# Designing a nanobody against a DUF503 protein

The target is a DUF503 domain-containing protein from Chloroflexota: MPIGSALVELEIPASNSLKDKRRVVKSVIARLRHRYNLAVAEVDSLDEWHRATIMLVTVANSSGYAHGLLEKAVDDLASWRLDCVIAAYEIEIW

The starting nanobody, numbered sequentially along its chain: QVQLVESGGGLVQPGRSLRLSCAASGYTRRIAYLAWYRQAPGKQRELVASIELLDTTNYADSVKGRFTISRDNGKNTVYLQMNSLKPEDTAVYYCNVGLLRYWGQGTQVTVSS

Folding the sequences together gives this model.
């Protein structure tokens, strides 16, 4: 049973505080959870004002489907123009 | 260890063109944000062009219509095509990957008669 993960590095250049960063990240996480069957959490850079690392996780009955869903989710995040920029990402299938 | 290597700089006459390249190595993630910055003597480093996921581009007003940023599909390489060069474009040009975290050593571009 394949498990897929996406590790996504975000930059939040307009953030002026840790509270500002966390507000943006919370919005990102909520939107992803609403649109997709994903578990989503911030997993690194927790104390940084301008950066966040989030992880998306899903389970599927095929590796291709899990990978495709994660690629779609990353592309949609980029298209939503939330107050963040995707710096880099990595998808793994387990 | 991320390493960025810029190439393509040089001395050219006004009105001519140069193409800058930057190759990233030691970076295992797919890079979604790549950019070129420049710094002229006595000035702060400024964004020239950026390219994001889905090929969304941004340009400084001073280079719009003259410069084009592009990337190699599936590769961690970014290019800057610089046309109609002006003396005001004289600067050290820096490749940036990962939103201001990873920088190249810079390549000099000089535009003069």
């Amino acid at each position: 049973m394949p498990i897929g993960s996406a590790l996504v590095e975000l930059e939040i250049p307009a953030s002026n505080s840790l509270k500002d960063k966390r507000r943006v990240v919370k919005s990102v996480i909520a939107r992803l959870r609403h649109r997709y069957n994903l578990a989503v959490a911030e997993v690194d850079s927790l104390d940084e004002w301008h950066r966040a690392t989030i992880m998306l996780v899903t389970v599927a009955n095929s590796s291709g489907y899990a990978h495709g869903l994660l690629e779609k989710a990353v592309d949609d995040l980029a298209s939503w123009r939330l107050d963040c920029v995707i710096a880099a990402y990595e998808i793994e299938i387990w | 260890q991320v390493q960025l290597v810029e190439s393509g700089g040089g001395l050219v006459q006004p009105g001519r063109s140069l193409r800058l390249s930057c190759a990233a190595s030691g970076y295992t993630r797919r890079i979604a944000y790549l950019a070129w910055y420049r710094q002229a003597p006595g000035k702060q480093r400024e964004l020239v062009a950026s390219i994001e996921l889905l090929d969304t581009t941004n340009y400084a007003d001073s280079v719009k219509g003259r410069f084009t940023i592009s990337r190699d599909n599936g590769k961690n390489t970014v290019y800057l095509q610089m046309n109609s060069l002006k003396p005001e474009d004289t600067a050290v040009y820096y490749c940036n990957v990962g939103l201001l975290r990873y920088w190249g050593q810079g390549t000099q571009v000089t535009v003069s008669s």

Every structure and outcome here is a computational prediction, and none comes from an assay.

## 1. Y33K

We begin in the nanobody's CDR1, where Y33 rests against target V85 and forms a backbone hydrogen bond with target A87. The lysine variant ranks worse than the starting design, which remains our reference. K33 keeps the backbone bond and gains a salt bridge to target E11, but both it and binder L99 lose V85. The charge pair apparently cannot repay that hydrophobic contact.

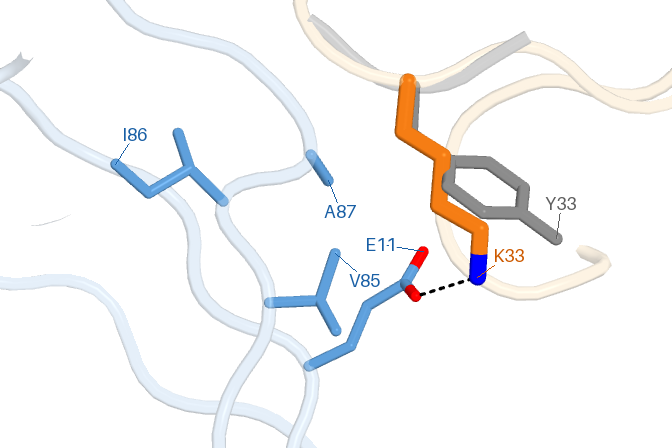
Y33K near target E11, V85 and A87, with the old side chain gray, the new one orange and target residues blue. Here and below, any dashes link polar atoms that lie close in one sampled model; the description keeps to bonds found in a majority of the models.

## 2. L99I

Over in CDR3, L99 lies against target E11 and V85. Isoleucine leaves predicted binding essentially unchanged, so we keep leucine. I99 touches E11 but not V85, suggesting some freedom of shape here.

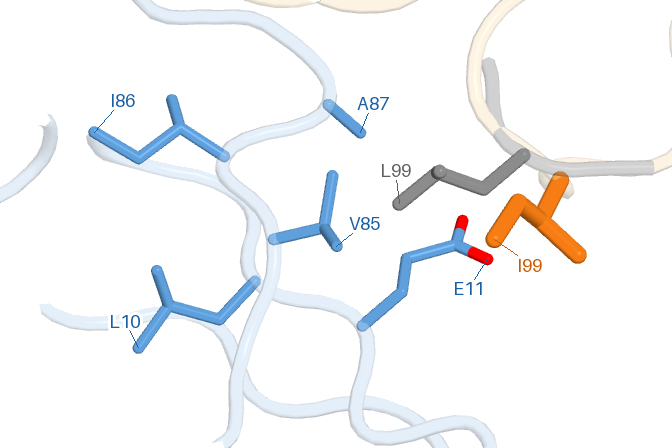
L99I beside target E11 and V85.

## 3. R29F

CDR1's R29 stretches across target L7, E9 and E90, forming a salt bridge with E9. With phenylalanine, the variant ranks far worse and is dropped. No reliable complex emerges, plausibly because an uncharged ring cannot complement this acidic patch.

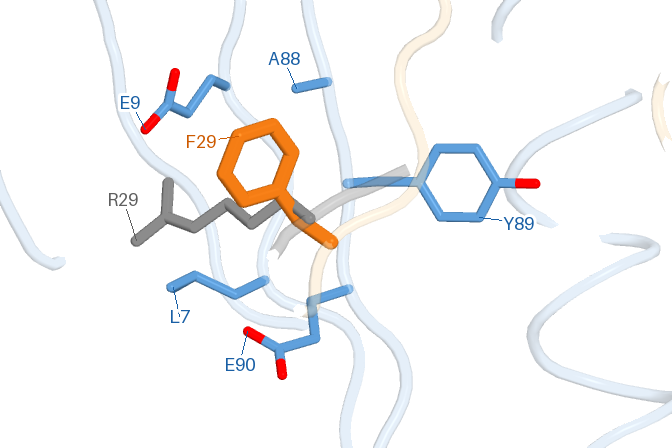
R29F with target L7, E9 and E90.

## 4. L53V

Now to CDR2, where L53 nestles among target V74, A78 and Y89. Shortening it to valine makes little difference to the ranking, and the reference stands. V53 meets target A78 and I86, while binder A32 picks up Y89, so the rearranged contacts may roughly balance.

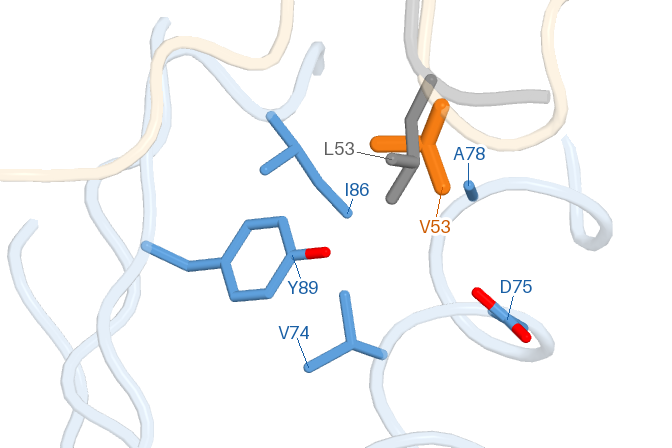
L53V among target V74, A78, I86 and Y89.

## 5. R29H + Y33I

This variant pairs two CDR1 mutations: R29 bridges to target E9, and Y33 covers target V85. Together they are predicted to diminish binding sharply, and we keep neither. The pose becomes uncertain. Histidine is shorter than arginine and mostly neutral, which could matter, but we cannot separate the two effects.

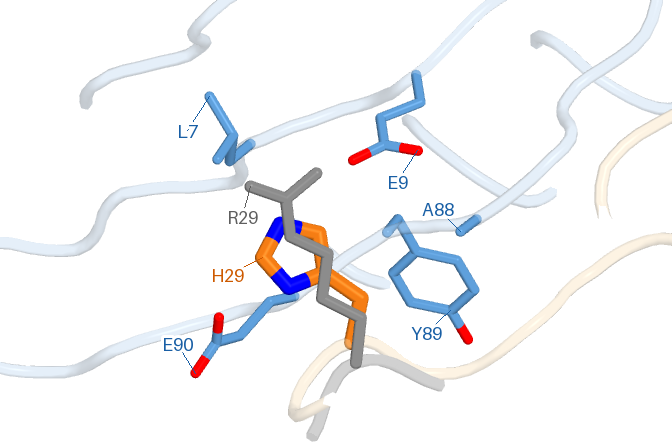
R29H near target L7, E9 and E90.

## 6. L99K

Back at L99, against target E11 and V85, we see lysine. It ranks level with the reference, so leucine stays. K99 keeps those contacts and reaches target P13. It forms no salt bridge with E11, and seems to serve mainly as a long carbon chain.

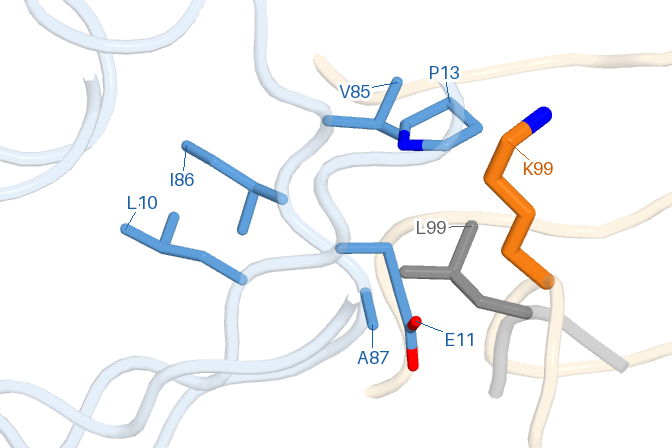
L99K alongside target E11, P13 and V85.

## 7. G98V

G98, in CDR3, only grazes target A87. Valine is predicted to boost binding, and this variant becomes the reference. V98 sits against A87, probably filling space that glycine leaves empty. Nearby, binder A32 also gains A87, although Y33 slips off target V85.

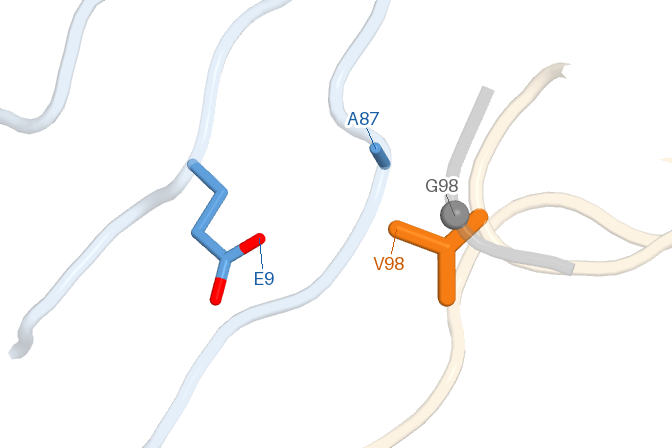
G98V next to target E9 and A87.

## 8. Y27I

CDR1's Y27 hydrogen-bonds to target E9 and leans on target A88. Isoleucine ranks worse, so tyrosine stays. I27 finds no lasting contact, presumably because it lacks both the ring's reach and the hydroxyl.

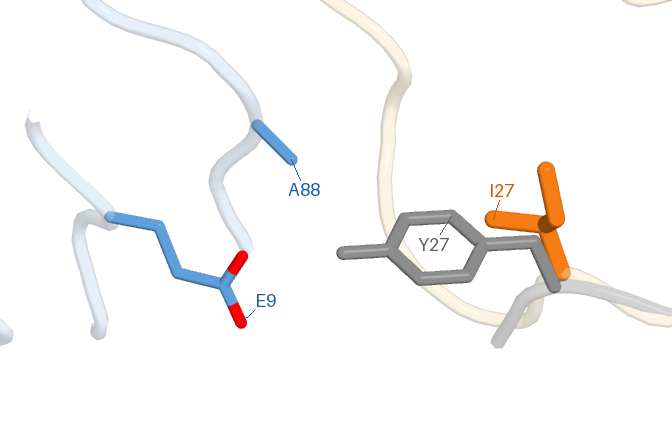
Y27I with target E9 and A88.

## 9. R29D + R101S

In our reference, binder R29 forms a salt bridge with target E9, while CDR3's R101 pairs with E9 and E11, close to the target's positive R51. Changing them to aspartate and serine is predicted to diminish binding greatly, so both arginines remain. No dependable pose is found. Removing positive charges and adding a negative one likely clashes with this acidic strand, though neither mutation can be blamed alone.

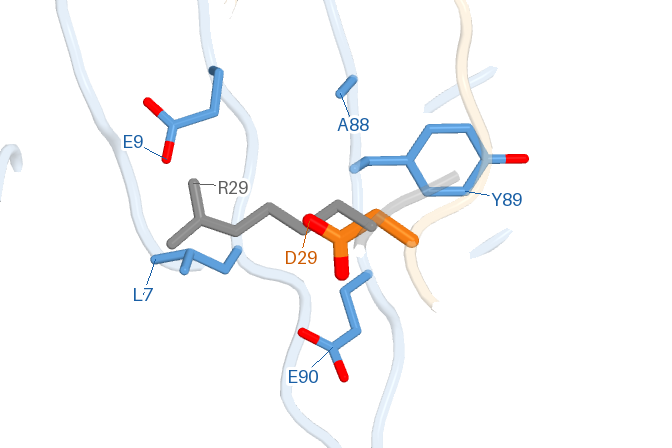
R29D facing target L7, E9 and E90.

## 10. V98I

Binder V98 contacts target A87, and isoleucine extends it by one carbon. The ranking hardly moves, and we keep valine. I98 holds the same contact, so the extra carbon seems to add little. Elsewhere, binder L99 gains target P13, while binder R30 loses a salt bridge to target E71.

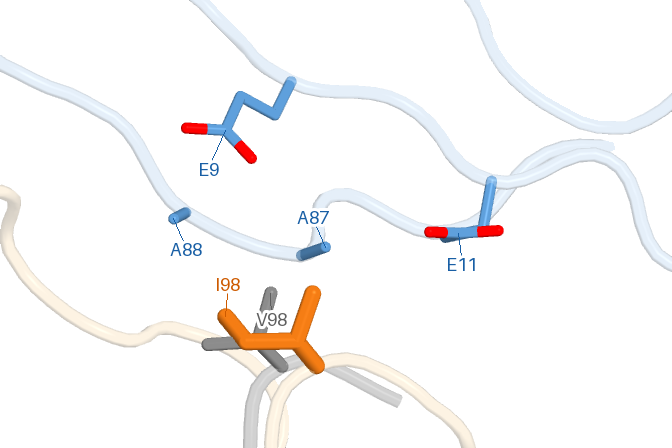
V98I near target A87 and A88.

## 11. A32I

CDR1's A32 tucks against target I86 and A87, with a backbone hydrogen bond to A87. Isoleucine here ranks far worse and is discarded. The model cannot place the nanobody with confidence. Where backbones approach this closely, a bulky side chain probably has no room.

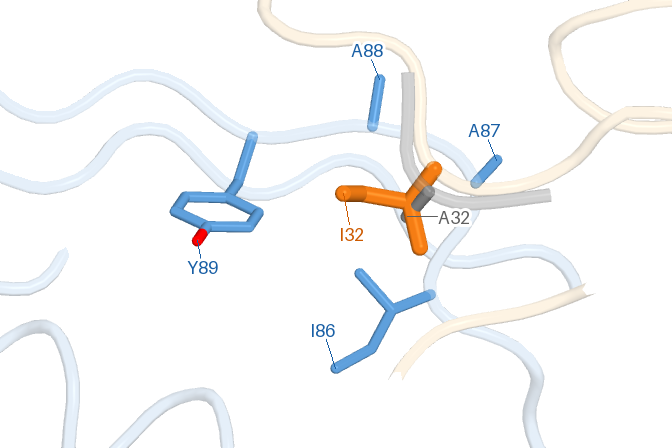
A32I against target I86, A87, A88 and Y89.

## 12. T28S + T56I

CDR1's T28 has no stable contact with the target, and CDR2's T56 just brushes target R81. With serine and isoleucine in their places, the variant ranks better and becomes our reference. S28 skims target E90, while I56 settles against R81, perhaps along its aliphatic stem. That is a plausible source of the gain, but neither mutation is tested alone.

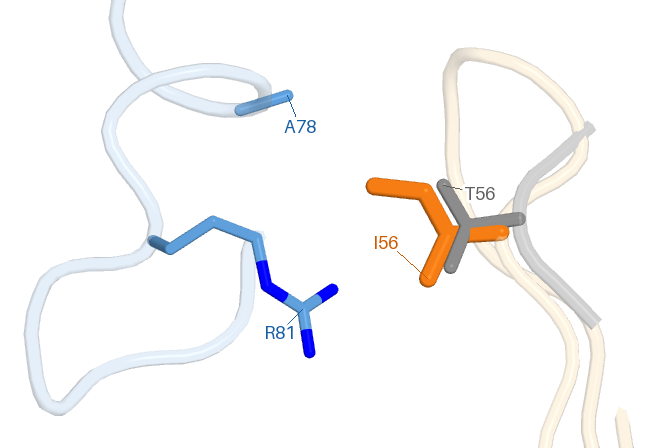
T56I beside target A78 and R81.

## 13. E52W + L99M

Binder E52, in CDR2, and L99 both touch target V85, with L99 also reaching E11. Tryptophan and methionine together are predicted to diminish binding severely, leaving the reference unchanged. There is no trustworthy pose to inspect. Since position 99 accepts isoleucine and lysine, the bulky tryptophan is the likelier culprit, though that is unproven.

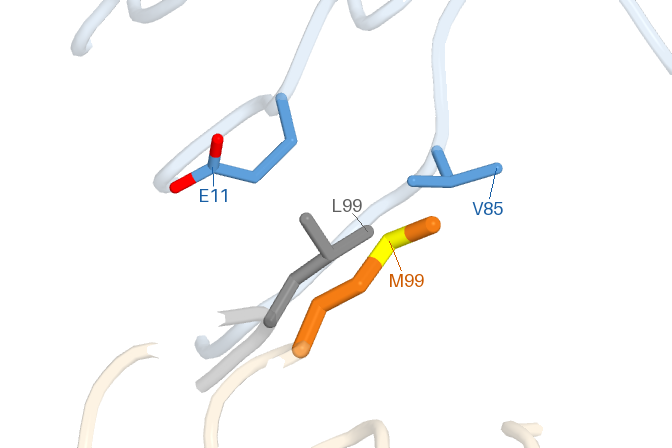
L99M with target E11 and V85.

## 14. L53F + L54I

In CDR2, L53 now meets target A78, I86 and Y89, while L54 lies along the target helix at D75, A78 and S79. The double variant ranks far worse, and both leucines stay. F53 shifts to target V74 and D75 while keeping Y89, and I54 loses steady contact. Binder I56 also leaves target R81, and V98 leaves A87, suggesting that the new shapes together disturb how the nanobody sits.

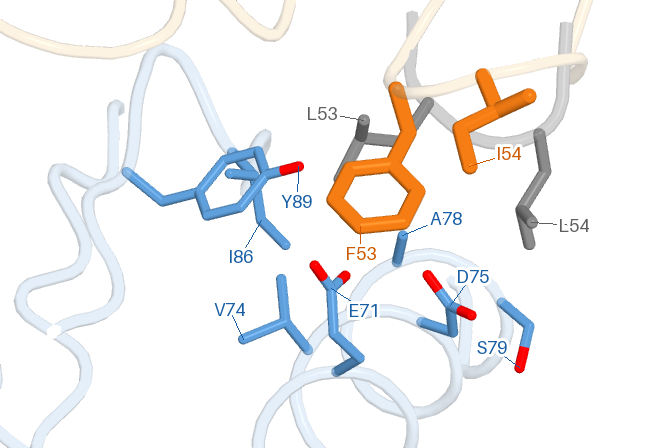
L53F + L54I around target V74, D75, A78, S79 and Y89.

## 15. L99Y

We return to binder L99, still against target E11 and V85. Tyrosine is predicted to boost binding, giving us a new reference. Y99 keeps those contacts and adds target P13. Lysine also reached P13 without benefit, so the advantage may lie in a flat ring covering this surface.

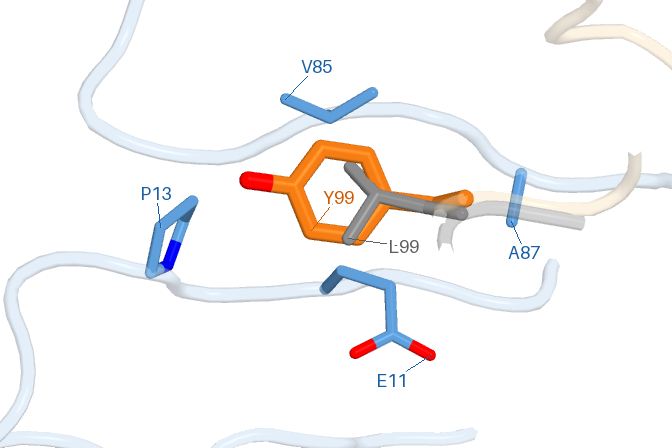
L99Y over target E11, P13 and V85.

## 16. A32V

Binder A32 now touches target I86 and Y89, with its backbone bonded to A87. Valine ranks worse, so alanine is retained. V32 keeps these contacts and adds side-chain contact with A87, but its neighbors pay: binder Y27 loses target A88, L53 loses I86, and V98 loses A87. As with isoleucine, crowding is the likely cause.

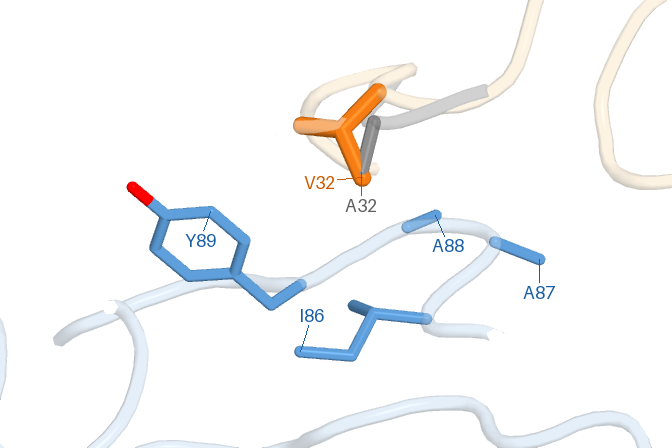
A32V among target I86, A87, A88 and Y89.

## 17. R29L

Here leucine replaces binder R29, which spans target L7, E9 and E90. The mutation is predicted to diminish binding drastically and is set aside. Again the pose is unreliable. Leucine could suit L7 but cannot bridge to E9, and every replacement tried here gives up arginine's dependable positive charge.

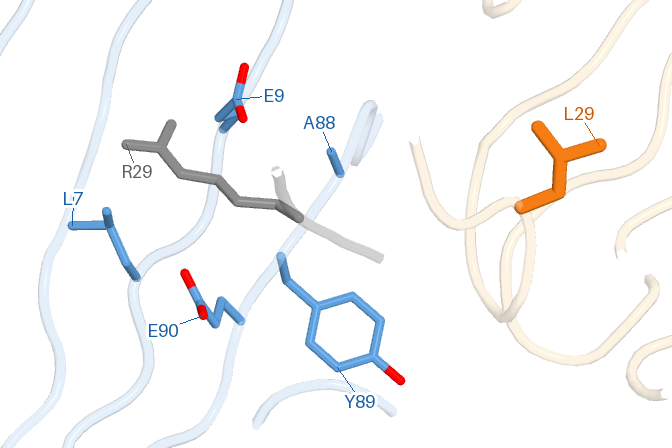
R29L laid onto the earlier design's pose, with target L7, E9 and E90.

## 18. Y99F + L100N

In CDR3, Y99 covers target E11, P13 and V85, while L100 makes no persistent contact. With phenylalanine and asparagine, the variant ranks about the same, and the reference holds. F99 covers the same residues and N100 stays unengaged, suggesting that the ring matters more than its hydroxyl.

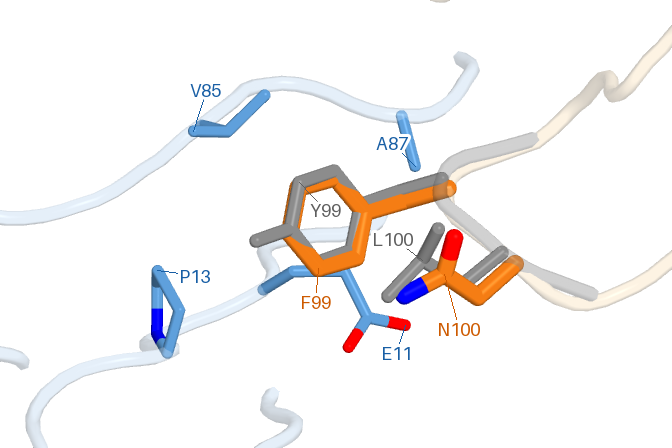
Y99F + L100N near target E11, P13 and V85.

## What the predictions favor

The best design is variant 15, carrying T28S + T56I + G98V + L99Y. It ranks far better than the start, with a confidently predicted interface.

Its sequence: QVQLVESGGGLVQPGRSLRLSCAASGYSRRIAYLAWYRQAPGKQRELVASIELLDITNYADSVKGRFTISRDNGKNTVYLQMNSLKPEDTAVYYCNVVYLRYWGQGTQVTVSS

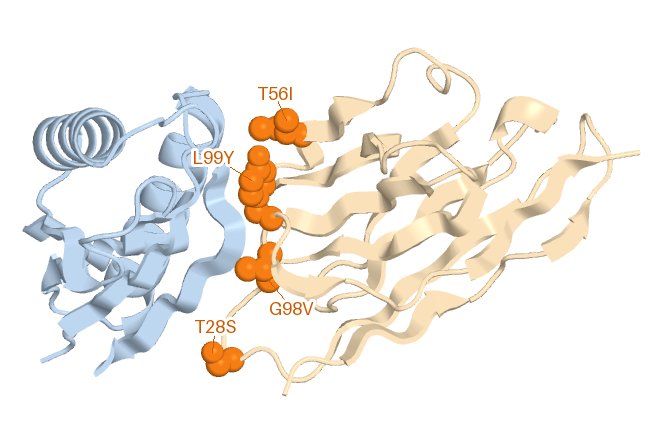
The final complex, with the target pale blue, the nanobody pale orange and the changed side chains as orange spheres.

The predictions favor a binder whose CDR1 lies along the target's strand, with backbone hydrogen bonds from binder R30 to target Y89 and from A32 and Y33 to target A87. Position 32 does best as a small alanine, and position 33 prefers tyrosine to lysine.

The target's acidic residues call for complementary partners: binder R29 and Y27 at E9, R101 at E9 and E11, and R30 at E71. Around that core, the models favor hydrophobic cover: valine or isoleucine at binder 98 against target A87, an aromatic ring at 99 over P13 and V85, and aliphatic side chains at 53, 54 and perhaps 56 along the helix and R81.

What we should avoid, on these predictions, is replacing binder R29, removing the tyrosine at 27 or enlarging A32. Bulky rings at 52 and 53 also deserve caution, although each appears only alongside another mutation.